# Tuning a nanobody against a secreted Actinokineospora protein

The target is a secreted protein from Actinokineospora, or possibly one domain of it: MAPASATTLVIPCTPDPANNRWSCTNRPNTEIIDDHVTVGHLQRSRNYFFCRQDGDGPLGTHWIYTRADNGNYGFARGNDVFETDGLPDC

The starting nanobody, numbered sequentially rather than by an antibody scheme: QVQLVESGGGLVQAGGSLKVSCAASGRSISILTMAWFRQAPGKEREFVSGINKDGITNYADSVKGRFTISRDNTKNTVSLQMDSLKPEDTAVYYCAATYINLVGKWLEDQFAYWGQGTQVTVSS

Every structure and effect described here comes from computation, not experiment.

## The binder's CDR2 and CDR3 loops

What is the expected effect of changing asparagine 101 to phenylalanine and phenylalanine 111 to aspartate? Binding is expected to diminish sharply. The variant has no reliable pose. In the starting design, our first template, binder Asn101 only grazes target Cys90 and binder Phe111 only grazes target Tyr73, so these light contacts do not explain the drop.

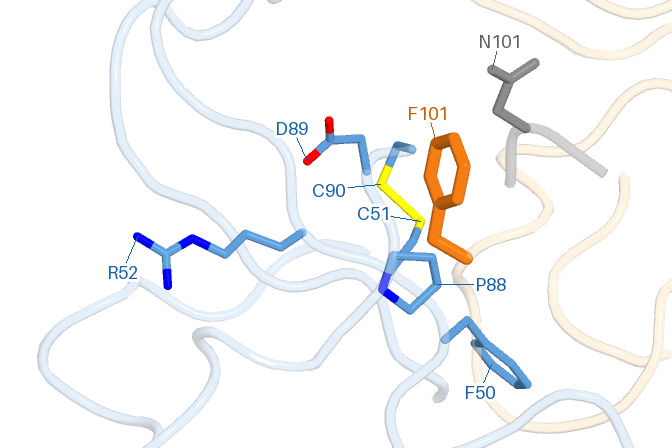
Asparagine 101 to phenylalanine, overlaid on the template's pose near target Asp89 and Cys90, with the old side chain gray, the new one orange and the target blue. In every panel, a dashed line is a polar contact in that particular model; some don't hold up in repeat predictions, and the text doesn't count them.

Does changing lysine 53 to glutamine, leucine 107 to tyrosine, aspartate 109 to glycine and tyrosine 113 to glutamate favor binding? It strongly disfavors predicted binding. No dependable pose emerges. The original four all touch the target: Lys53 and Tyr113 hydrogen-bond to its Cys90 backbone and Asp34, Leu107 rests against its Asn19, and Asp109's backbone bonds to its Tyr73. Any of these substitutions could be responsible.

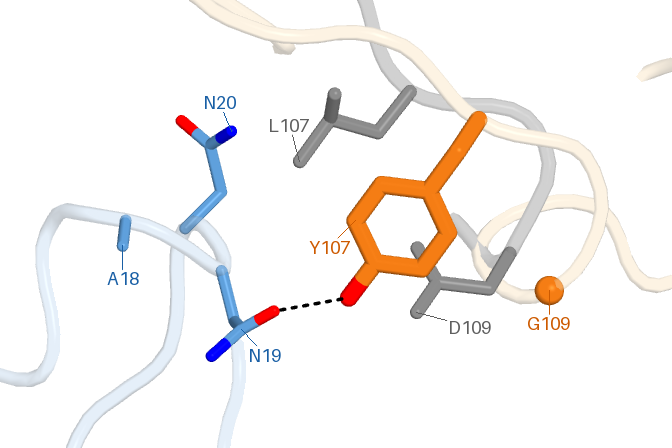
Leucine 107 to tyrosine and aspartate 109 to glycine, near target Ala18, Asn19 and Asn20.

## Around the target's aromatic patch

Will changing arginine 27 to lysine and tyrosine 99 to arginine let the binder engage more strongly? Yes, more strongly, according to the prediction. In CDR1, Lys27 forms salt bridges with target Asp34 and Asp35, where arginine reached only Asp35. In CDR3, Arg99 keeps tyrosine's packing against target Tyr65 and Phe75 and adds a hydrogen bond to target Gln53. Arginine plausibly suits this spot because it can lie against rings while donating hydrogen bonds. Either substitution may supply the gain, and both enter the template.

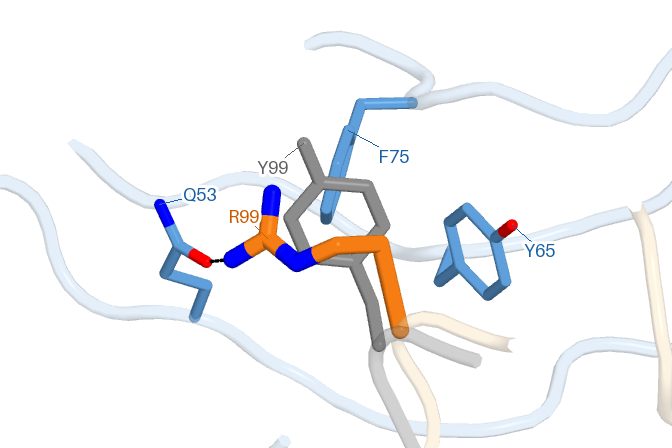
Tyrosine 99 to arginine, with target Gln53, Tyr65 and Phe75.

Does changing isoleucine 100 to valine and glycine 104 to threonine improve or worsen binding? It improves predicted binding. Valine packs against target Phe50 and Tyr65 just as isoleucine did, and position 104 has no lasting contact either way. Binder Gln110 now also reaches target Phe50, perhaps because the loop settles differently. Both substitutions are carried forward.

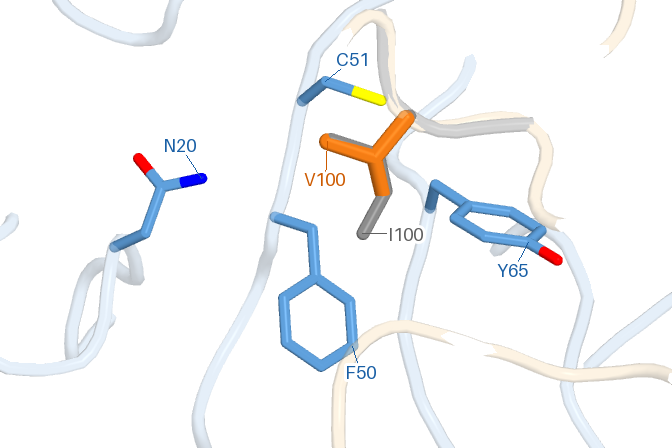
Isoleucine 100 to valine, beside target Phe50 and Tyr65.

Does changing arginine 99 to isoleucine and glutamine 110 to tyrosine reduce binding? Yes, the predicted reduction is large. The variant cannot be placed with confidence. Isoleucine cannot reproduce Arg99's bond to target Gln53, and tyrosine may not fit where Gln110 bonds to both the backbone and side chain of target Asn20.

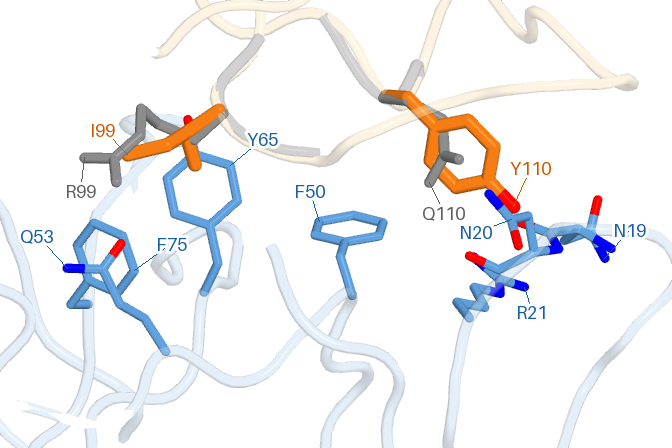
Glutamine 110 to tyrosine and arginine 99 to isoleucine, overlaid on the template's pose near target Asn20 and Gln53.

Is changing arginine 99 to tyrosine and valine 100 to isoleucine a help or a hindrance? A major hindrance to modelled binding. Both restored residues pack against the target's aromatic rings, but the bond to target Gln53 disappears. Binder Lys27 also loses target Asp34, and binder Gln110 leaves target Phe50. Lysine at 27 apparently cannot secure the second salt bridge alone.

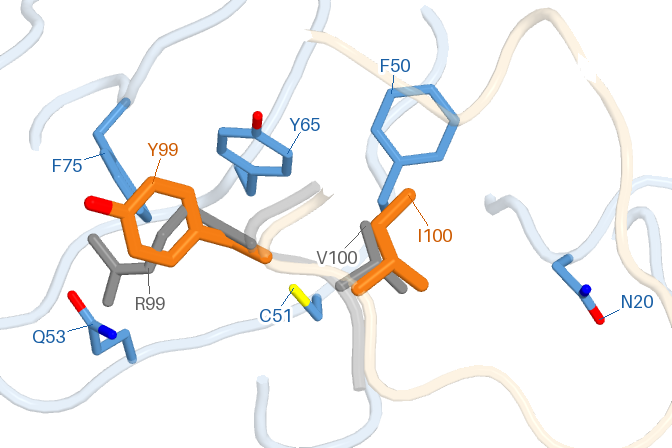
Arginine 99 to tyrosine and valine 100 to isoleucine, with target Phe50, Gln53, Tyr65 and Phe75.

What should we expect from changing arginine 99 to leucine and tyrosine 113 to phenylalanine? Much weaker predicted binding. No convincing pose is found. Both substitutions keep hydrophobic bulk but remove the polar groups that bond to target Gln53 and Asp34, suggesting that at least one of those bonds matters.

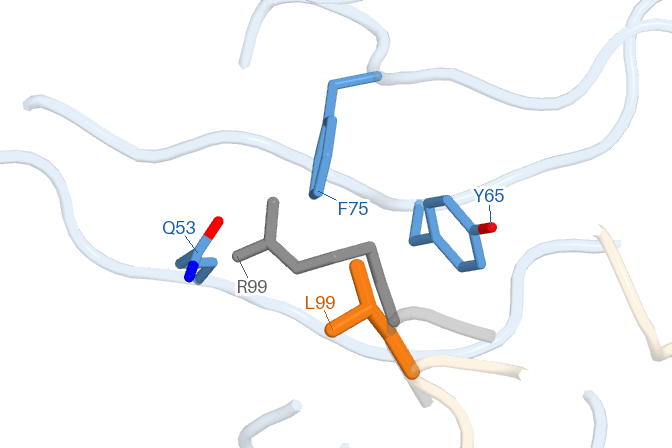
Arginine 99 to leucine, with target Gln53, Tyr65 and Phe75.

Is binding favored by changing lysine 27 to arginine, serine 30 to glycine, arginine 99 to tyrosine and glutamine 110 to aspartate? It is heavily disfavored in the model. Arg27 pairs only with target Asp35, and Tyr99 lacks the bond to target Gln53. The shorter Asp110 still bonds to target Asn20 but loses that residue's backbone and target Phe50. Position 30 stays off the interface, and a new backbone bond from binder Lys105 to target Asn20 does not appear to compensate.

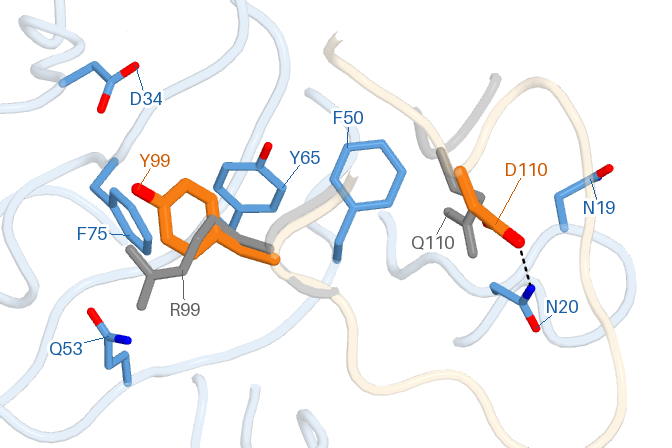
Arginine 99 to tyrosine and glutamine 110 to aspartate, with target Asn20, Phe50 and Gln53.

## CDR3 along the target's Asn20 and Tyr73

Will changing aspartate 109 to asparagine and alanine 112 to tyrosine strengthen engagement? No, the computed engagement is far weaker. Asn109 trades a backbone bond to target Tyr73 for bonds to target Ala18 and Asn19. Tyr112 spreads across target Phe50, Tyr65 and Tyr73, where alanine touched only Tyr73. The pose shifts, and despite some new contacts, binder Val100, Leu107 and Gln110 lose their holds on target Tyr65, Asn19 and the Asn20 backbone, respectively. The added bulk may push the loop out of place.

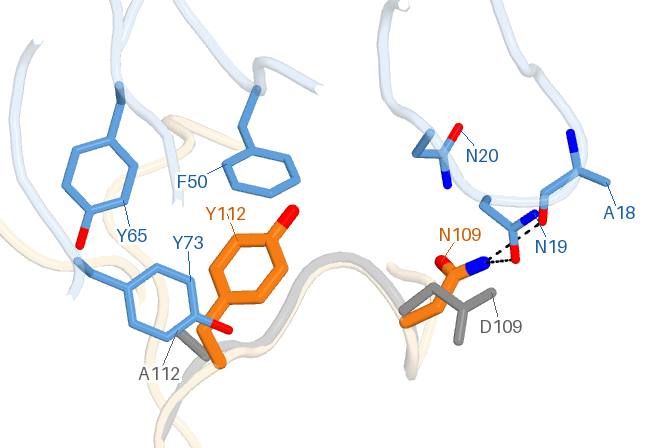
Aspartate 109 to asparagine and alanine 112 to tyrosine, with the old binder overlaid on the new pose near target Asn19 and Tyr73.

Is binding better or worse after changing lysine 53 to valine, threonine 98 to isoleucine, lysine 105 to tryptophan and tyrosine 113 to glycine? Far worse, the prediction says. The pose becomes uncertain. Valine and glycine cannot make the side-chain bonds to target Cys90 and Asp34. Binder Thr98 only brushed target Tyr65, while binder Lys105 lay against target Ala18. The four effects cannot be separated.

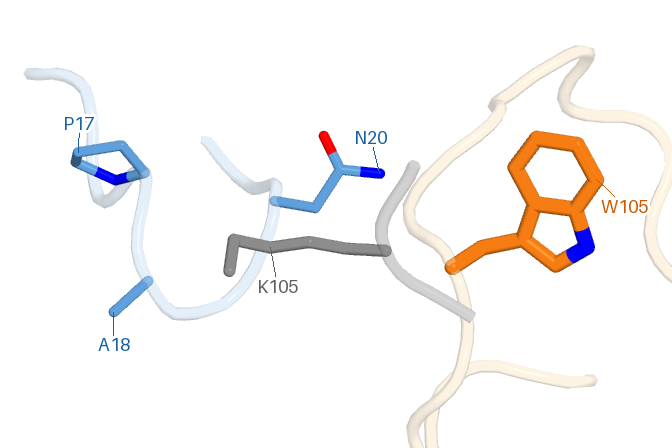
Lysine 105 to tryptophan, overlaid on the template's pose near target Pro17, Ala18 and Asn20.

Does changing leucine 102 to phenylalanine and aspartate 109 to arginine weaken binding? Yes, predicted binding falls steeply. Position 102 skims target Asn20 either way. Arg109 keeps the backbone bond to target Tyr73 but brings a positive charge close to target Arg21, so repulsion is a likely contributor. Binder Gln110 also loses a bond to target Asn20.

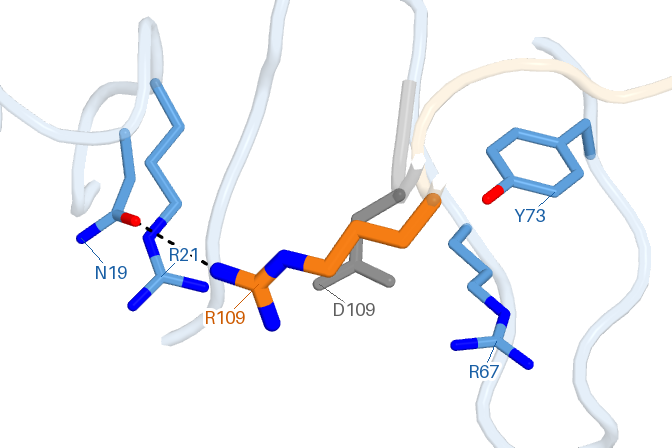
Aspartate 109 to arginine, near target Arg21, Arg67 and Tyr73.

What is the verdict on changing valine 100 to isoleucine and leucine 107 to proline? A serious hindrance to predicted binding. Ile100 keeps valine's partners, but Pro107 gives up target Asn19 and hardly reaches target Asn20. Binder Gln110 loses its packing and its bond to the backbone there too. Proline restricts the backbone and may distort this stretch of CDR3.

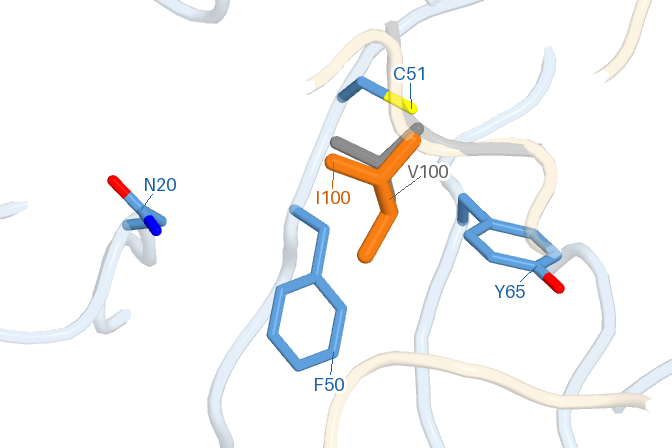
Valine 100 to isoleucine, with target Asn20, Phe50 and Tyr65.

How is changing valine 100 to leucine and tyrosine 113 to asparagine expected to affect binding? It is expected to diminish it greatly. Leu100 adds packing against target Cys51, and binder Lys105 gains a backbone bond to target Asn20. However, Asn113 seems too short to keep tyrosine's bond to target Asp34, and binder Gln110 slips off target Phe50.

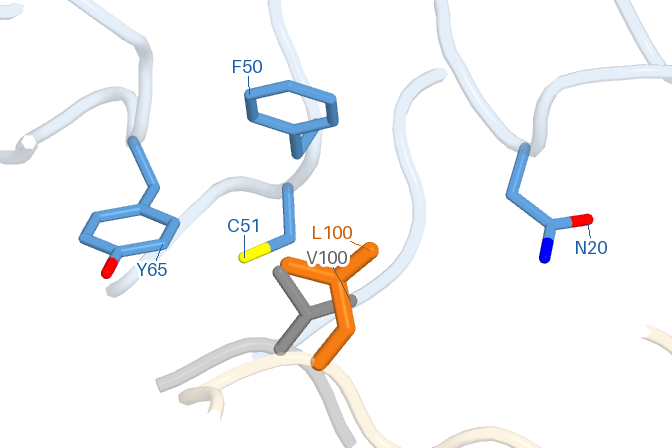
Valine 100 to leucine, with target Phe50, Cys51 and Tyr65.

## CDR1 and the two sides of CDR3

Does changing lysine 27 to leucine and phenylalanine 111 to tryptophan favor binding? It strongly disfavors computed binding. Uncharged Leu27 loses the salt bridges to target Asp34 and Asp35, a likely cost, while Trp111 still only grazes target Tyr73. Binder Arg99 abandons target Gln53 to pair with Asp34, and binder Lys105 picks up target Pro17.

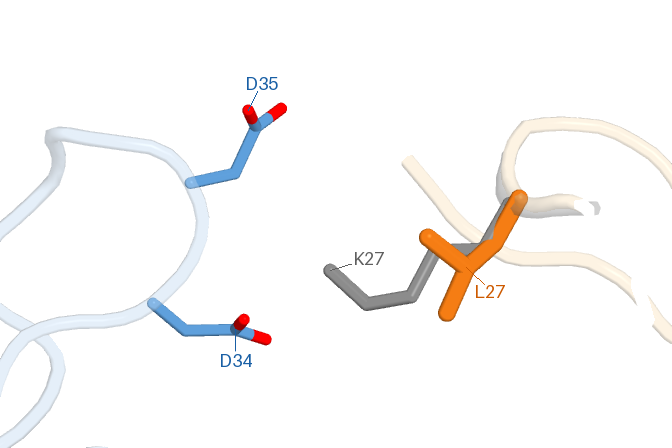
Lysine 27 to leucine, with target Asp34 and Asp35.

Will the binder hold more tightly after changing lysine 27 to histidine, valine 100 to leucine, glutamine 110 to serine and phenylalanine 111 to glutamate? No, far less tightly in the prediction. No trustworthy pose results. Mostly neutral histidine is a poor partner for the target's two aspartates, and serine may be too short to bond to target Asn20, though the other substitutions could matter as much.

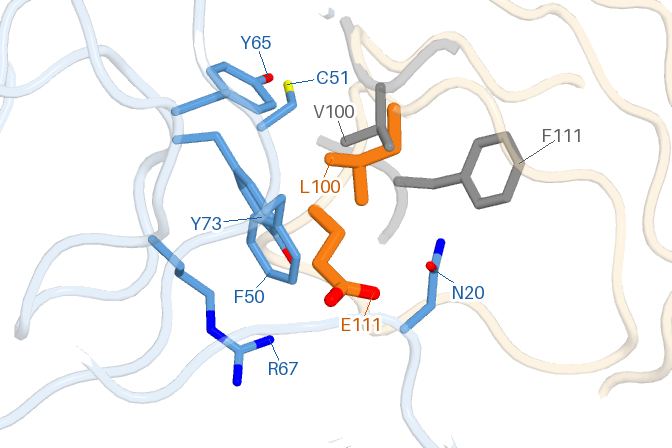
Valine 100 to leucine and phenylalanine 111 to glutamate, overlaid on the template's pose near target Phe50, Tyr65 and Tyr73.

Does changing asparagine 58 to alanine, valine 100 to tyrosine, tryptophan 106 to tyrosine and glutamine 110 to asparagine improve or worsen binding? It improves modelled binding. Tyr100 keeps target Phe50 and Tyr65, extends to Cys51 and Asn20, and hydrogen-bonds to the Asn20 backbone, which Gln110 used to hold. Asn110 leaves target Phe50 and bonds to target Asn20 and the Asn19 backbone.

Binder Arg99 and Lys105 also gain backbone bonds to target Tyr65 and Asn20, respectively, while positions 58 and 106 make no lasting contact. The larger residue at 100 and smaller one at 110 may complement each other, but neither is tested alone. All four substitutions join the template.

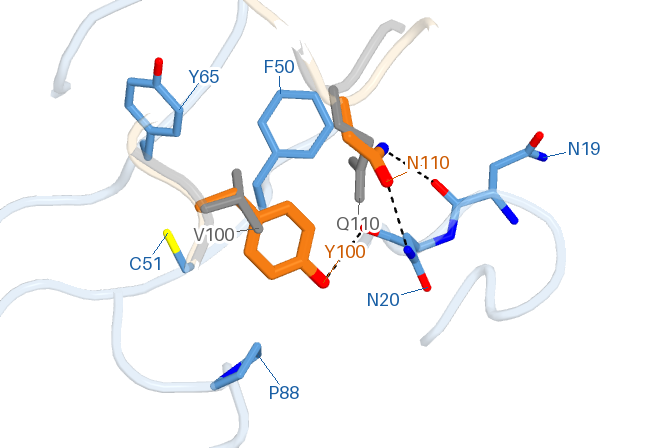
Valine 100 to tyrosine and glutamine 110 to asparagine, with target Asn19, Asn20, Phe50, Cys51 and Tyr65.

Does changing tyrosine 100 to phenylalanine and phenylalanine 111 to asparagine reduce binding? Yes, the predicted loss is large. The variant has no credible pose. Phe100 lacks the hydroxyl for bonding to the target's Asn20 backbone, but removing the ring at 111, despite its faint contact with target Tyr73, could also be responsible.

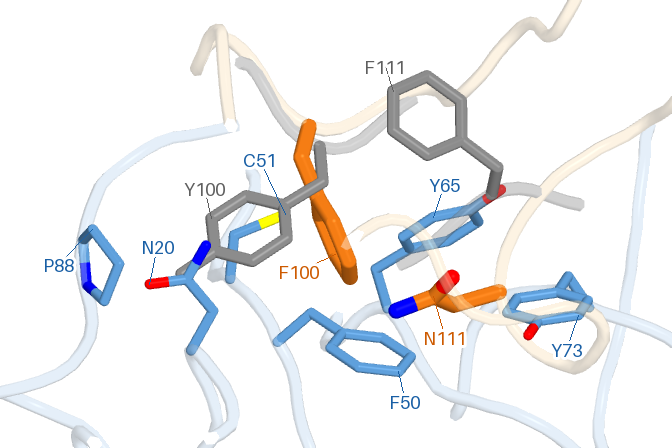
Tyrosine 100 to phenylalanine and phenylalanine 111 to asparagine, overlaid on the template's pose near target Asn20 and Tyr73.

Does changing serine 28 to threonine and phenylalanine 111 to methionine help or hinder? It badly hinders predicted binding. Neither position has much target contact before or after. Yet binder Arg99 loses its backbone bond to target Tyr65, and binder Tyr100 loses both Tyr65 and its bond to target Asn20, while binder Asn110 gains only packing on Asn20. Phe111 may support the loop's shape from within.

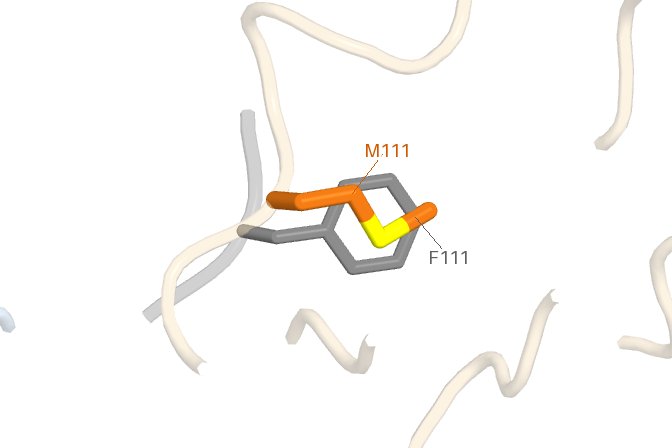
Phenylalanine 111 to methionine, with no target residue close enough to draw.

What effect is expected from changing asparagine 101 to methionine and aspartate 109 to tyrosine? Binding is expected to diminish. Met101 only brushes target Asp89 and Cys90, where asparagine packed against Cys90. Tyr109 keeps the backbone bond to target Tyr73 and adds packing on target Arg21, Phe50 and Arg67, but binder Asn110 loses its bond to target Asn19. Giving up a negative charge near two arginines may offset the extra packing.

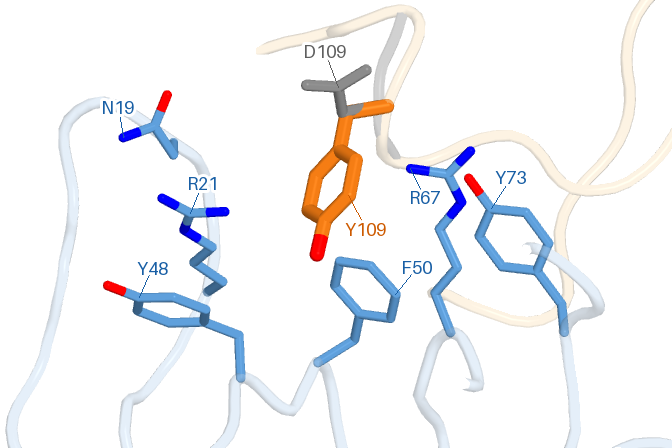
Aspartate 109 to tyrosine, with target Arg21, Phe50, Arg67 and Tyr73.

## What the target wants

The best design is the template carrying Lys27, Ala58, Arg99, Tyr100, Thr104, Tyr106 and Asn110. It has a confidently modelled interface and is predicted to bind far better than the start: QVQLVESGGGLVQAGGSLKVSCAASGKSISILTMAWFRQAPGKEREFVSGINKDGITAYADSVKGRFTISRDNTKNTVSLQMDSLKPEDTAVYYCAATRYNLVTKYLEDNFAYWGQGTQVTVSS

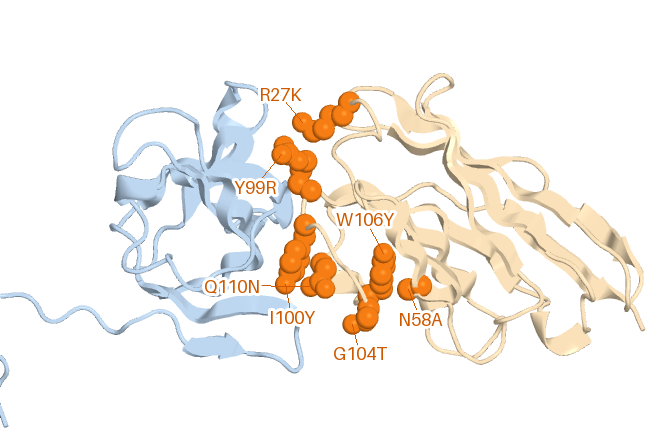
The final complex, with the target pale blue, the binder pale orange and side chains that differ from the start as orange spheres.

The predictions favor a CDR3 that combines packing with hydrogen bonds. Binder Arg99 lies against target Tyr65 and Phe75 while bonding to Gln53. Binder Tyr100 covers target Phe50, Cys51 and Tyr65 while bonding to Asn20, paired with a short amide at binder position 110. Binder Lys105 and Leu107 hold the same target loop.

At the edges, they favor binder Lys27 and Tyr113 facing the target's Asp34–Asp35 pair, Lys53 and Asn101 at target Cys90, and acidic Asp109 and small Ala112 beside target Tyr73.

They argue against losing the positive charge at 27 or 99, removing the tyrosine at 113, or introducing arginine at 109, proline at 107 or bulk at 112. Every variant replacing Phe111 also fares much worse, although it hardly meets the target. Because the substitutions always come in groups, each single-position preference remains an inference.